# Fitting a minibinder to a biotin carrier protein

How does a small helical protein grip a surface that mixes greasy methionines, charged side chains and exposed backbone? That was the problem posed by this site on the biotin carboxyl carrier protein subunit of bacterial acetyl-CoA carboxylase.

Target sequence: MIRVNSEMAGSVWKLLVAVGDEVAEGADLLLLESMKMEIPVAAPAKGKVAEIRVEEGETVAEGQLLLVLAS

Starting binder, 84 residues: MRERVLARAAELRAFIESPEVRRALGGRRRQFVRILAILDRALESGLLDYYTDEDLEQWDRLLRRLRETAEEELRRWRRRRARR

Structure prediction before any mutation:
């Protein structure tokens, strides 16, 4: 299990994956709005999306768990 | 604060361009490059002139966390290579 935590505070602008999707290392998982910019959150490793812990529009804190990948 | 953010970005860019760090990051390097490009676009477009101190502090913290992540990945990669 690979935890994908936010590197920054912001809001979830767009989710790009769903539970069950397989993702490659480096694939975009979601876009955050922060610092007046759209910033992608990428998969740290290949895996399958096991859980999504956030919703579009949700404000997230630095270090907050966003989703979990099963490797 | 602006100058500190830009200096930290330059240091991170140089760090992730080194051959060893490139290998250690693998596909994850793309994310670092994209975040640095976002900052470059903000600079080129004049958006940085509109940043508050809070925006700049958030960039500074993001760049610090990215550097720490890259250093951790390099340490892991070096340990894998040293196992014999």
């Amino acid at each position: 299990m690979i935890r994908v935590n936010s590197e920054m505070a912001g809001s979830v602008w767009k989710l790009l994956v769903a539970v069950g999707d397989e993702v490659a290392e480096g694939a975009d998982l979601l876009l955050l709005e922060s610092m007046k910019m759209e910033i992608p959150v990428a998969a740290p490793a290949k895996g399958k999306v096991a859980e999504i812990r956030v919703e579009e529009g949700e404000t997230v804190a630095e270090g907050q768990l966003l989703l979990v990948l099963a490797s | 604060m602006r100058e500190r953010v830009l200096a930290r970005a330059a240091e991170l860019r140089a760090f992730i361009e080194s051959p060893e760090v490139r290998r250690a990051l693998g596909g994850r390097r793309r994310q670092f490059v994209r975040i640095l490009a976002i900052l470059d676009r903000a600079l080129e477009s004049g958006l940085l002139d509109y940043y508050t101190d809070e925006d700049l502090e958030q960039w500074d913290r993001l760049l610090r966390r990215l550097r720490e992540t890259a250093e951790e990945e390099l340490r892991r990669w070096r340990r894998r290579r040293a196992r014999r």

All structures and all gains or losses in binding described here were computed, not measured.

In the starting model, the binder's third helix lay along target residues Met37 to Pro44 and reached Glu25 and Asp28. The following loop and fourth helix faced target Met35, Lys36, Met8, Glu7 and Glu62. Each variant was made from the parent sequence, meaning the best design up to that point.

## Asp55→Asn + Trp59→Phe

These swaps were predicted to hurt binding. Binder Asp55 had formed a salt bridge with target Lys36, whereas neutral Asn only rested against Met35. Phe59 kept the tryptophan's contact with target Met35 and added Met37. The lost charge pair was a plausible cause, though neither swap was tested alone.

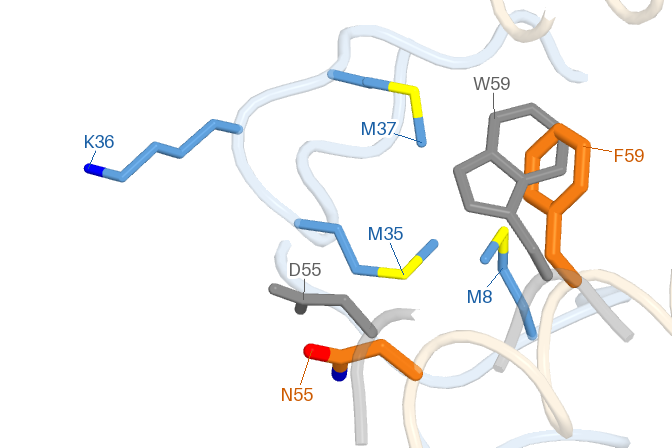
Trp59→Phe and Asp55→Asn, with old side chains gray, new ones orange, and target Met8, Met35, Lys36 and Met37 blue. The close-ups each come from a single predicted structure, whose polar contacts are dashed; some don't hold up in repeat predictions, and the text doesn't count them.

## Arg28→Glu + Arg61→Leu + Arg65→Glu

In the model, this variant bound far less strongly than the parent sequence and had no reliable placement. Binder Arg28 had leaned on target Glu25 and Pro44, Arg61 had paired with target Glu62, and Arg65 with both Glu7 and Glu62. Putting acids beside those glutamates probably turned attraction into repulsion.

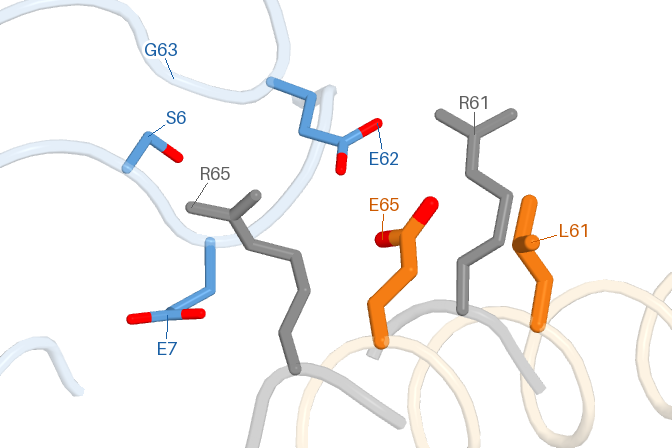
Arg65→Glu and Arg61→Leu beside target Ser6, Glu7, Glu62 and Gly63.

## Arg28→Pro + Ala42→Ile

Predicted affinity fell. Binder Pro28 still touched target Pro44 but no longer Glu25. The larger Ile42 settled against target Met37 while binder Leu47 lost its hold there, suggesting that one hydrophobic contact had merely replaced another.

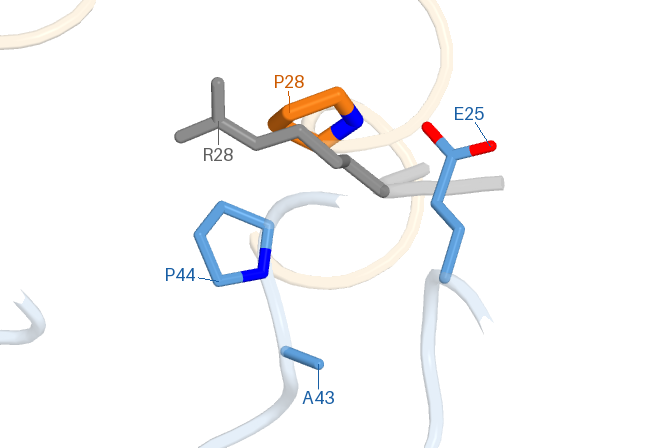
Arg28→Pro near target Glu25, Ala43 and Pro44.

## Arg34→Ser + Tyr51→His + Leu62→Phe

This combination helped modelled binding and became the parent sequence. Binder Phe62 spread across target Glu7, Met8 and Ile39, where leucine had reached only Met8. In the binder's loop, His51 kept the hydrogen bond to the backbone of target Met35 and nestled against Met35 and Met37 instead of Lys36. Ser34 gave up the salt bridge to target Asp28. Broader packing may have compensated, but no single swap could be credited.

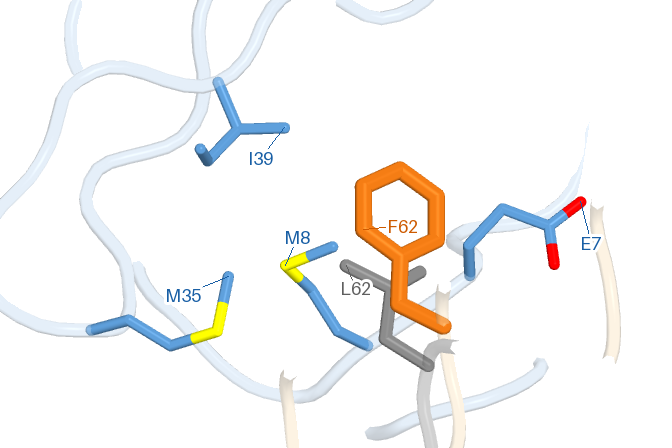
Leu62→Phe among target Glu7, Met8, Met35 and Ile39.

## Gln58→Tyr + Arg61→Glu + Arg65→Glu

This variant was expected to bind much more weakly than its parent. On the fourth helix, Tyr58 lost glutamine's hydrogen bond to target Ser34. The arginines' salt bridges vanished, the new Glu65 sat near the like-charged target Glu62, and the binder shifted. Charge repulsion again seemed a likely contributor.

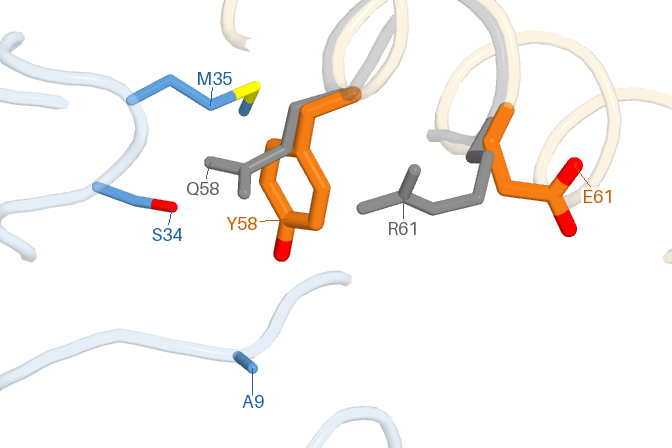
Gln58→Tyr and Arg61→Glu with target Ala9, Ser34 and Met35, the old binder overlaid on the new pose.

## Arg28→Ser + Ile35→Leu + Arg65→Thr

Computed affinity dropped sharply, and the binder's position became uncertain. The swaps replaced side chains that had touched target Glu25, Pro44 and Pro40, along with the arginine spanning Glu7 and Glu62. Short, neutral threonine was unlikely to serve that acidic pair, although the other swaps may have shared the blame.

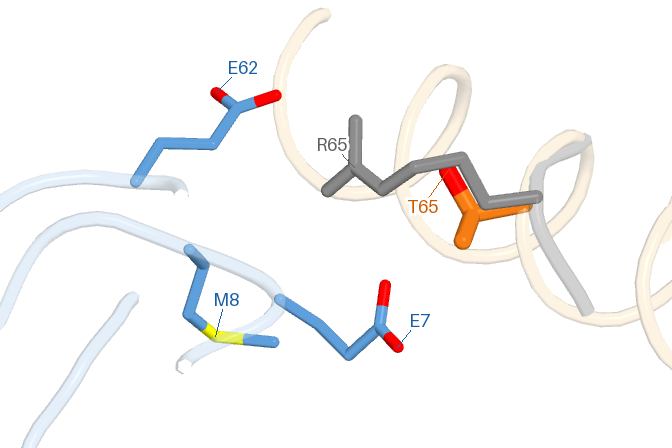
Arg65→Thr laid onto the parent's pose, with target Glu7, Met8 and Glu62.

## Phe62→Ile

On its own, this swap weakened predicted binding. Binder Ile62 kept target Met8 and picked up Met35, but lost the ring's contacts with Glu7 and Ile39. Isoleucine branches close to the backbone, so its shape may have suited this patch less well despite being hydrophobic.

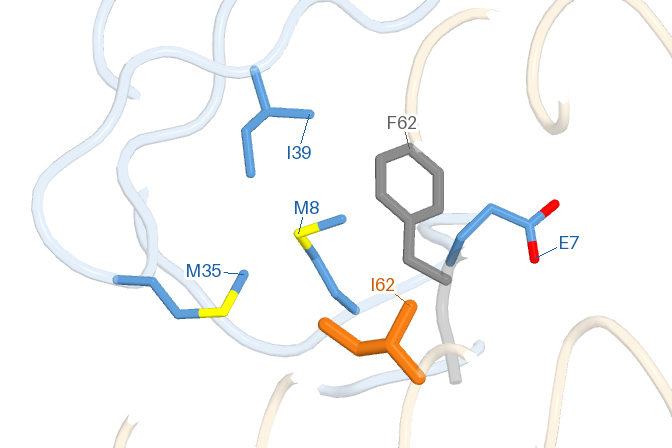
Phe62→Ile with target Glu7, Met8, Met35 and Ile39.

## Leu25→Arg + Arg28→Pro + Asp55→Lys

The model had this variant binding far less strongly than the parent, with no dependable docking arrangement. Binder Leu25, in the second helix, had only grazed the target. Likelier sources of trouble were Lys55, which reversed the charge facing target Lys36, and Pro28, which removed the arginine lying against target Glu25 and Pro44.

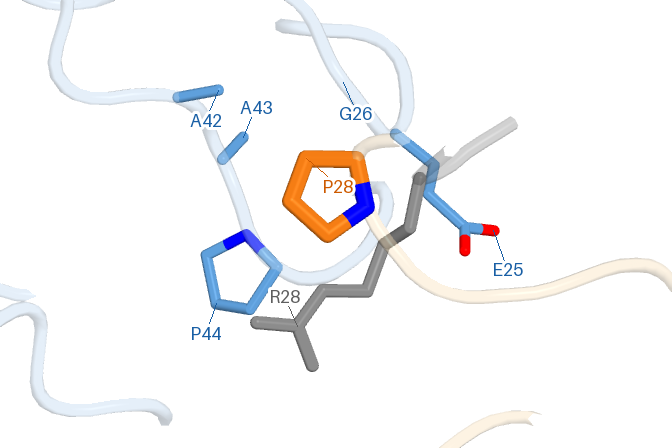
Arg28→Pro with target Glu25, Gly26 and Ala42 through Pro44.

## Leu47→Phe + Arg65→Ser

Predicted affinity was badly compromised. In the binder's loop, Phe47 touched target Met37 just as leucine had. Ser65 hydrogen-bonded to target Glu62 but lost the salt bridges and the bond to Glu7's backbone, and the binder moved. A small polar group was apparently a poor substitute for arginine's charge and reach.

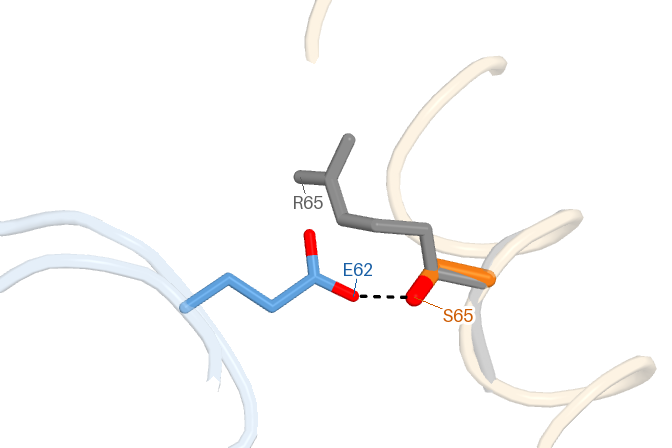
Arg65→Ser and target Glu62, with the old binder overlaid on the new pose.

## Arg28→Asn + His51→Tyr + Arg65→Lys

These swaps hurt binding in the model, even though binder Asn28 gained hydrogen bonds to target Glu25 and the Pro44 backbone. Tyr51 traded target Met37 for Lys36. Lys65 still paired with target Glu62 but let go of Glu7, perhaps because an amine cannot span partners as arginine's broad guanidinium group can.

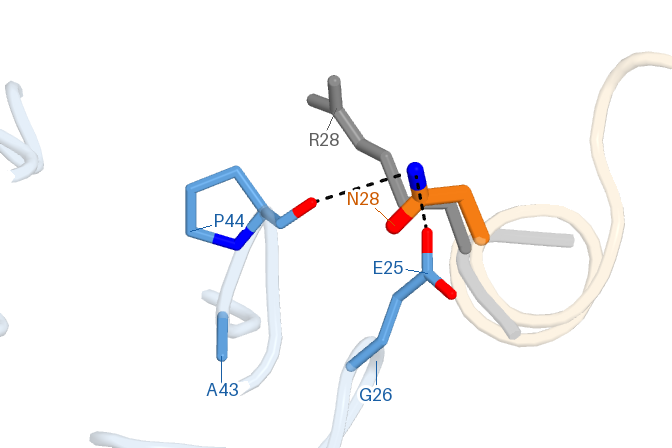
Arg28→Asn beside target Glu25, Gly26, Ala43 and Pro44.

## Gly27→Tyr + Gln58→Tyr

This variant was predicted to bind far more weakly than the parent and could not be placed with confidence. The backbone of binder Gly27 had hydrogen-bonded to target Glu25, while Gln58 had bonded to target Ser34 and touched Met8 and Met35. Bulky rings may have crowded either spot.

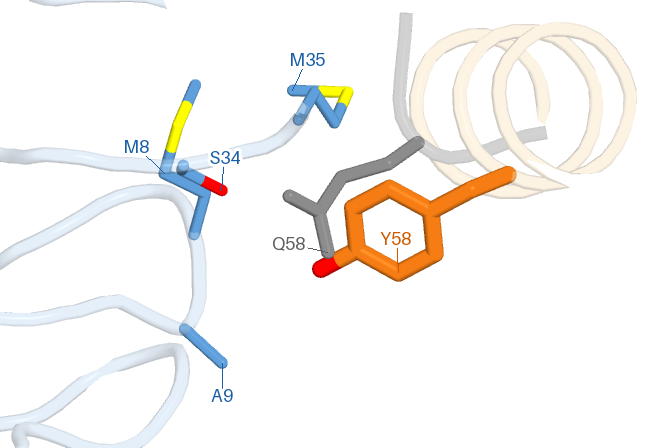
Gln58→Tyr near target Met8, Ala9, Ser34 and Met35.

## Ile38→Tyr

Modelled affinity declined. On the third helix, isoleucine had touched target Met37 and Pro40, whereas tyrosine covered that whole stretch and hydrogen-bonded to the backbone of target Glu38. The binder shifted, however, losing packing against target Glu25, Ala42 and Pro44. The extra local contact apparently came at the expense of the overall fit.

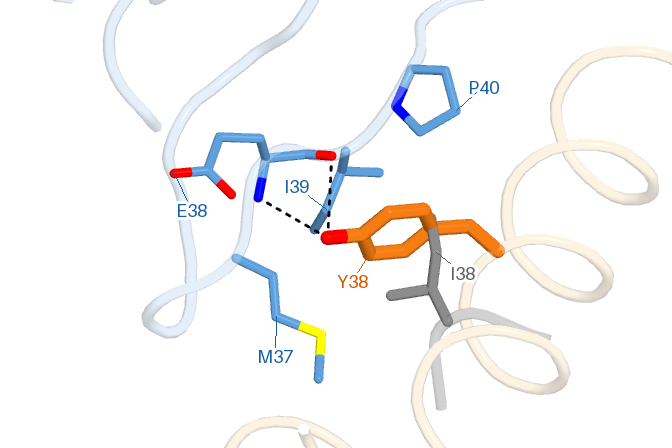
Ile38→Tyr along target Met37, Glu38, Ile39 and Pro40.

## Asp55→Glu

This swap was predicted to help binding and was carried forward. Binder Glu55 kept the salt bridge to target Lys36 and now also lay against Met35 and Lys36, while the backbone of binder Tyr50 gained a hydrogen bond to that lysine. An extra methylene seemed to improve packing without sacrificing the charge pair.

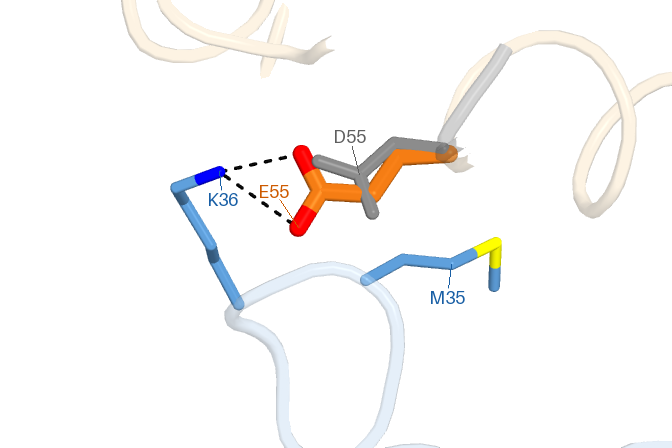
Asp55→Glu beside target Met35 and Lys36.

## Arg30→Gln + Ser34→Lys + Phe62→Leu

In the calculations, this variant bound more strongly than the parent, which it replaced. Binder Ser34 had lacked a stable partner, but lysine paired with target Asp28, hydrogen-bonded to the Gly26 backbone and touched Ala42. Gln30 bonded to target Glu25, where arginine had only skimmed the surface. These third-helix gains may have outweighed Leu62's lost contact with target Ile39.

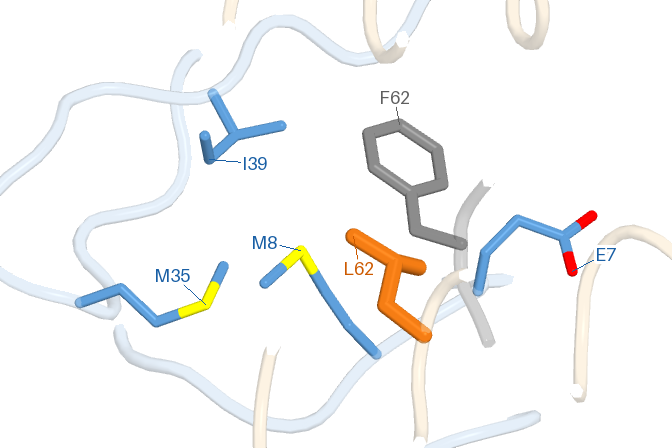
Phe62→Leu among target Glu7, Met8, Met35 and Ile39.

## Ile38→Leu + Thr69→Lys

Predicted affinity improved, and both swaps entered the parent sequence. Binder Leu38 held target Met37 and Ile39 but released Pro40. Lys69 lay against target Glu7, which threonine had hardly reached. No salt bridge formed there, though added positive charge near an acid may have helped. The swaps' contributions could not be separated.

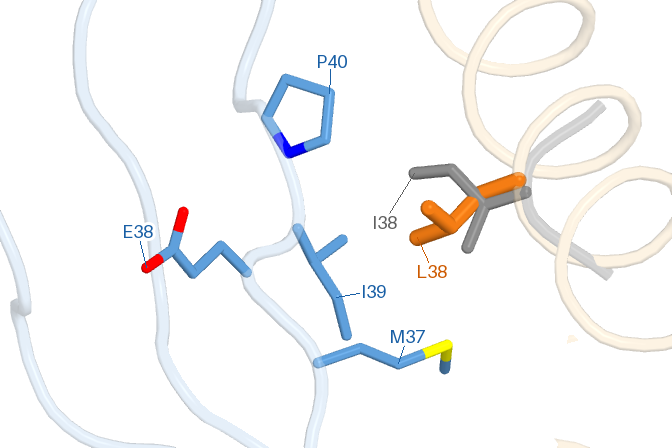
Ile38→Leu along target Met37, Glu38, Ile39 and Pro40.

## His51→Tyr + Arg65→Lys

This pair did heavy damage to modelled binding. Binder Lys65 again kept target Glu62 while losing Glu7. Tyr51 preserved the bond to the backbone of target Met35, but both it and binder Trp59 came away from target Met37. Either loss could have mattered.

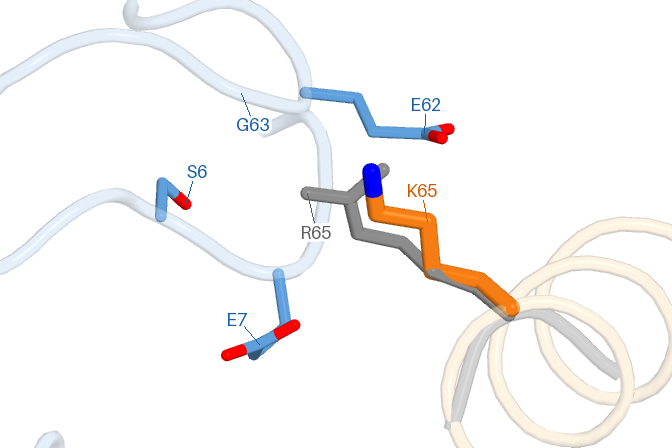
Arg65→Lys with target Ser6, Glu7, Glu62 and Gly63.

## Gln31→Thr + Leu38→Ile + Glu55→Gln

This variant was computed to bind much less strongly than the parent. The shorter Thr31 lost glutamine's hydrogen bonds to the target backbone at Pro40 and Ala42, and neutral Gln55 lost the salt bridge to target Lys36. Ile38 regained target Pro40, but that apparently could not offset the missing polar links.

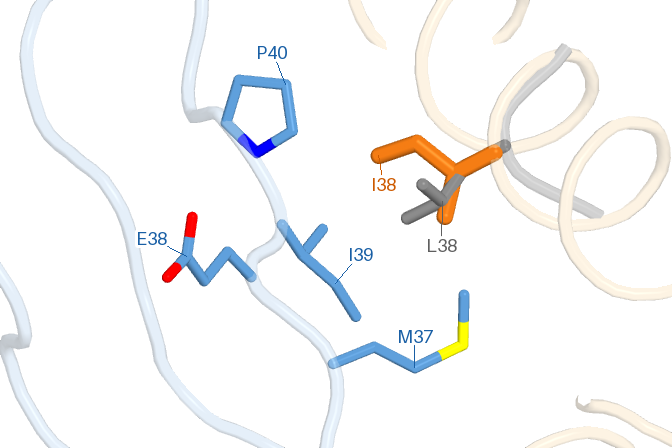
Leu38→Ile along target Met37, Glu38, Ile39 and Pro40.

## Lys34→Arg

Predicted affinity fell steeply. Binder Arg34 kept the salt bridge to target Asp28, the bond to the Gly26 backbone and the packing against Pro40, losing only Ala42. So small a change in contacts did not explain so large a drop.

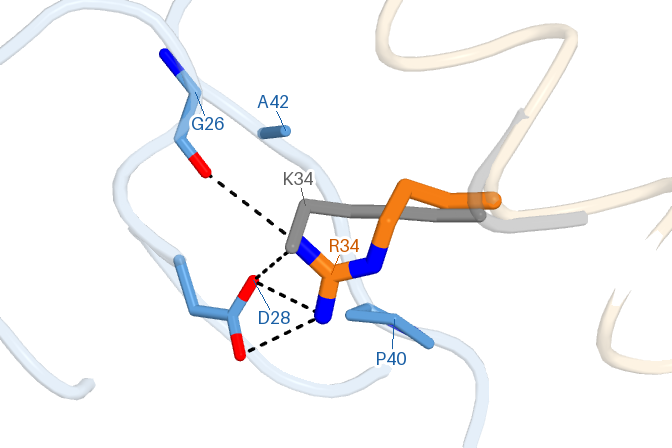
Lys34→Arg beside target Gly26, Asp28, Pro40 and Ala42.

## The resulting design

The best design carried Arg30→Gln + Arg34→Lys + Ile38→Leu + Tyr51→His + Asp55→Glu + Thr69→Lys. It was predicted to bind far better than the starting binder, with a confidently modelled interface.

Final sequence: MRERVLARAAELRAFIESPEVRRALGGRRQQFVKILALLDRALESGLLDYHTDEELEQWDRLLRRLREKAEEELRRWRRRRARR

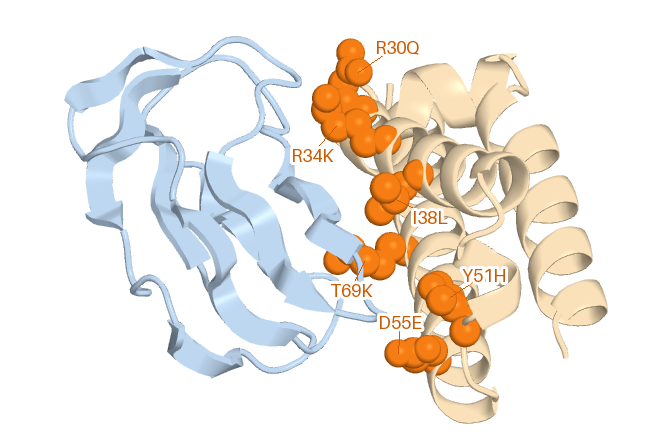
The final complex, with the target pale blue, the binder pale orange and side chains that differ from the start as orange spheres.

## What this target wants from a binder

The predictions favored a hydrophobic center flanked by well-matched charges. On the fourth helix, that meant Arg65 spanning target Glu7 and Glu62, accompanied by Arg61 and Lys69. Every variant that replaced Arg65 fared worse, even with lysine, although each also carried other swaps. Binder position 55 did best with an acid facing target Lys36, glutamate ahead of aspartate. Opposite target Asp28, position 34 strongly preferred lysine to arginine.

Between those charges, binder Leu38, Leu47, Trp59 and Leu62 covered the target's Met8, Met35, Met37 and Ile39. Shape appeared to matter, since leucine and phenylalanine at position 62 both featured in improved designs while isoleucine lost ground. Binder Gln31 and His51 supplied hydrogen bonds to the exposed target backbone, though neither was tested in isolation.

The predictions argued against acids facing target Glu7 and Glu62, a neutral or positive residue at binder position 55, and tyrosine at 38. Tyrosine at 58 and replacements for Arg28 also appeared only in weaker variants, always alongside other swaps. Added contacts were no guarantee of progress, and every variant that shifted the binder's pose was predicted to bind less well.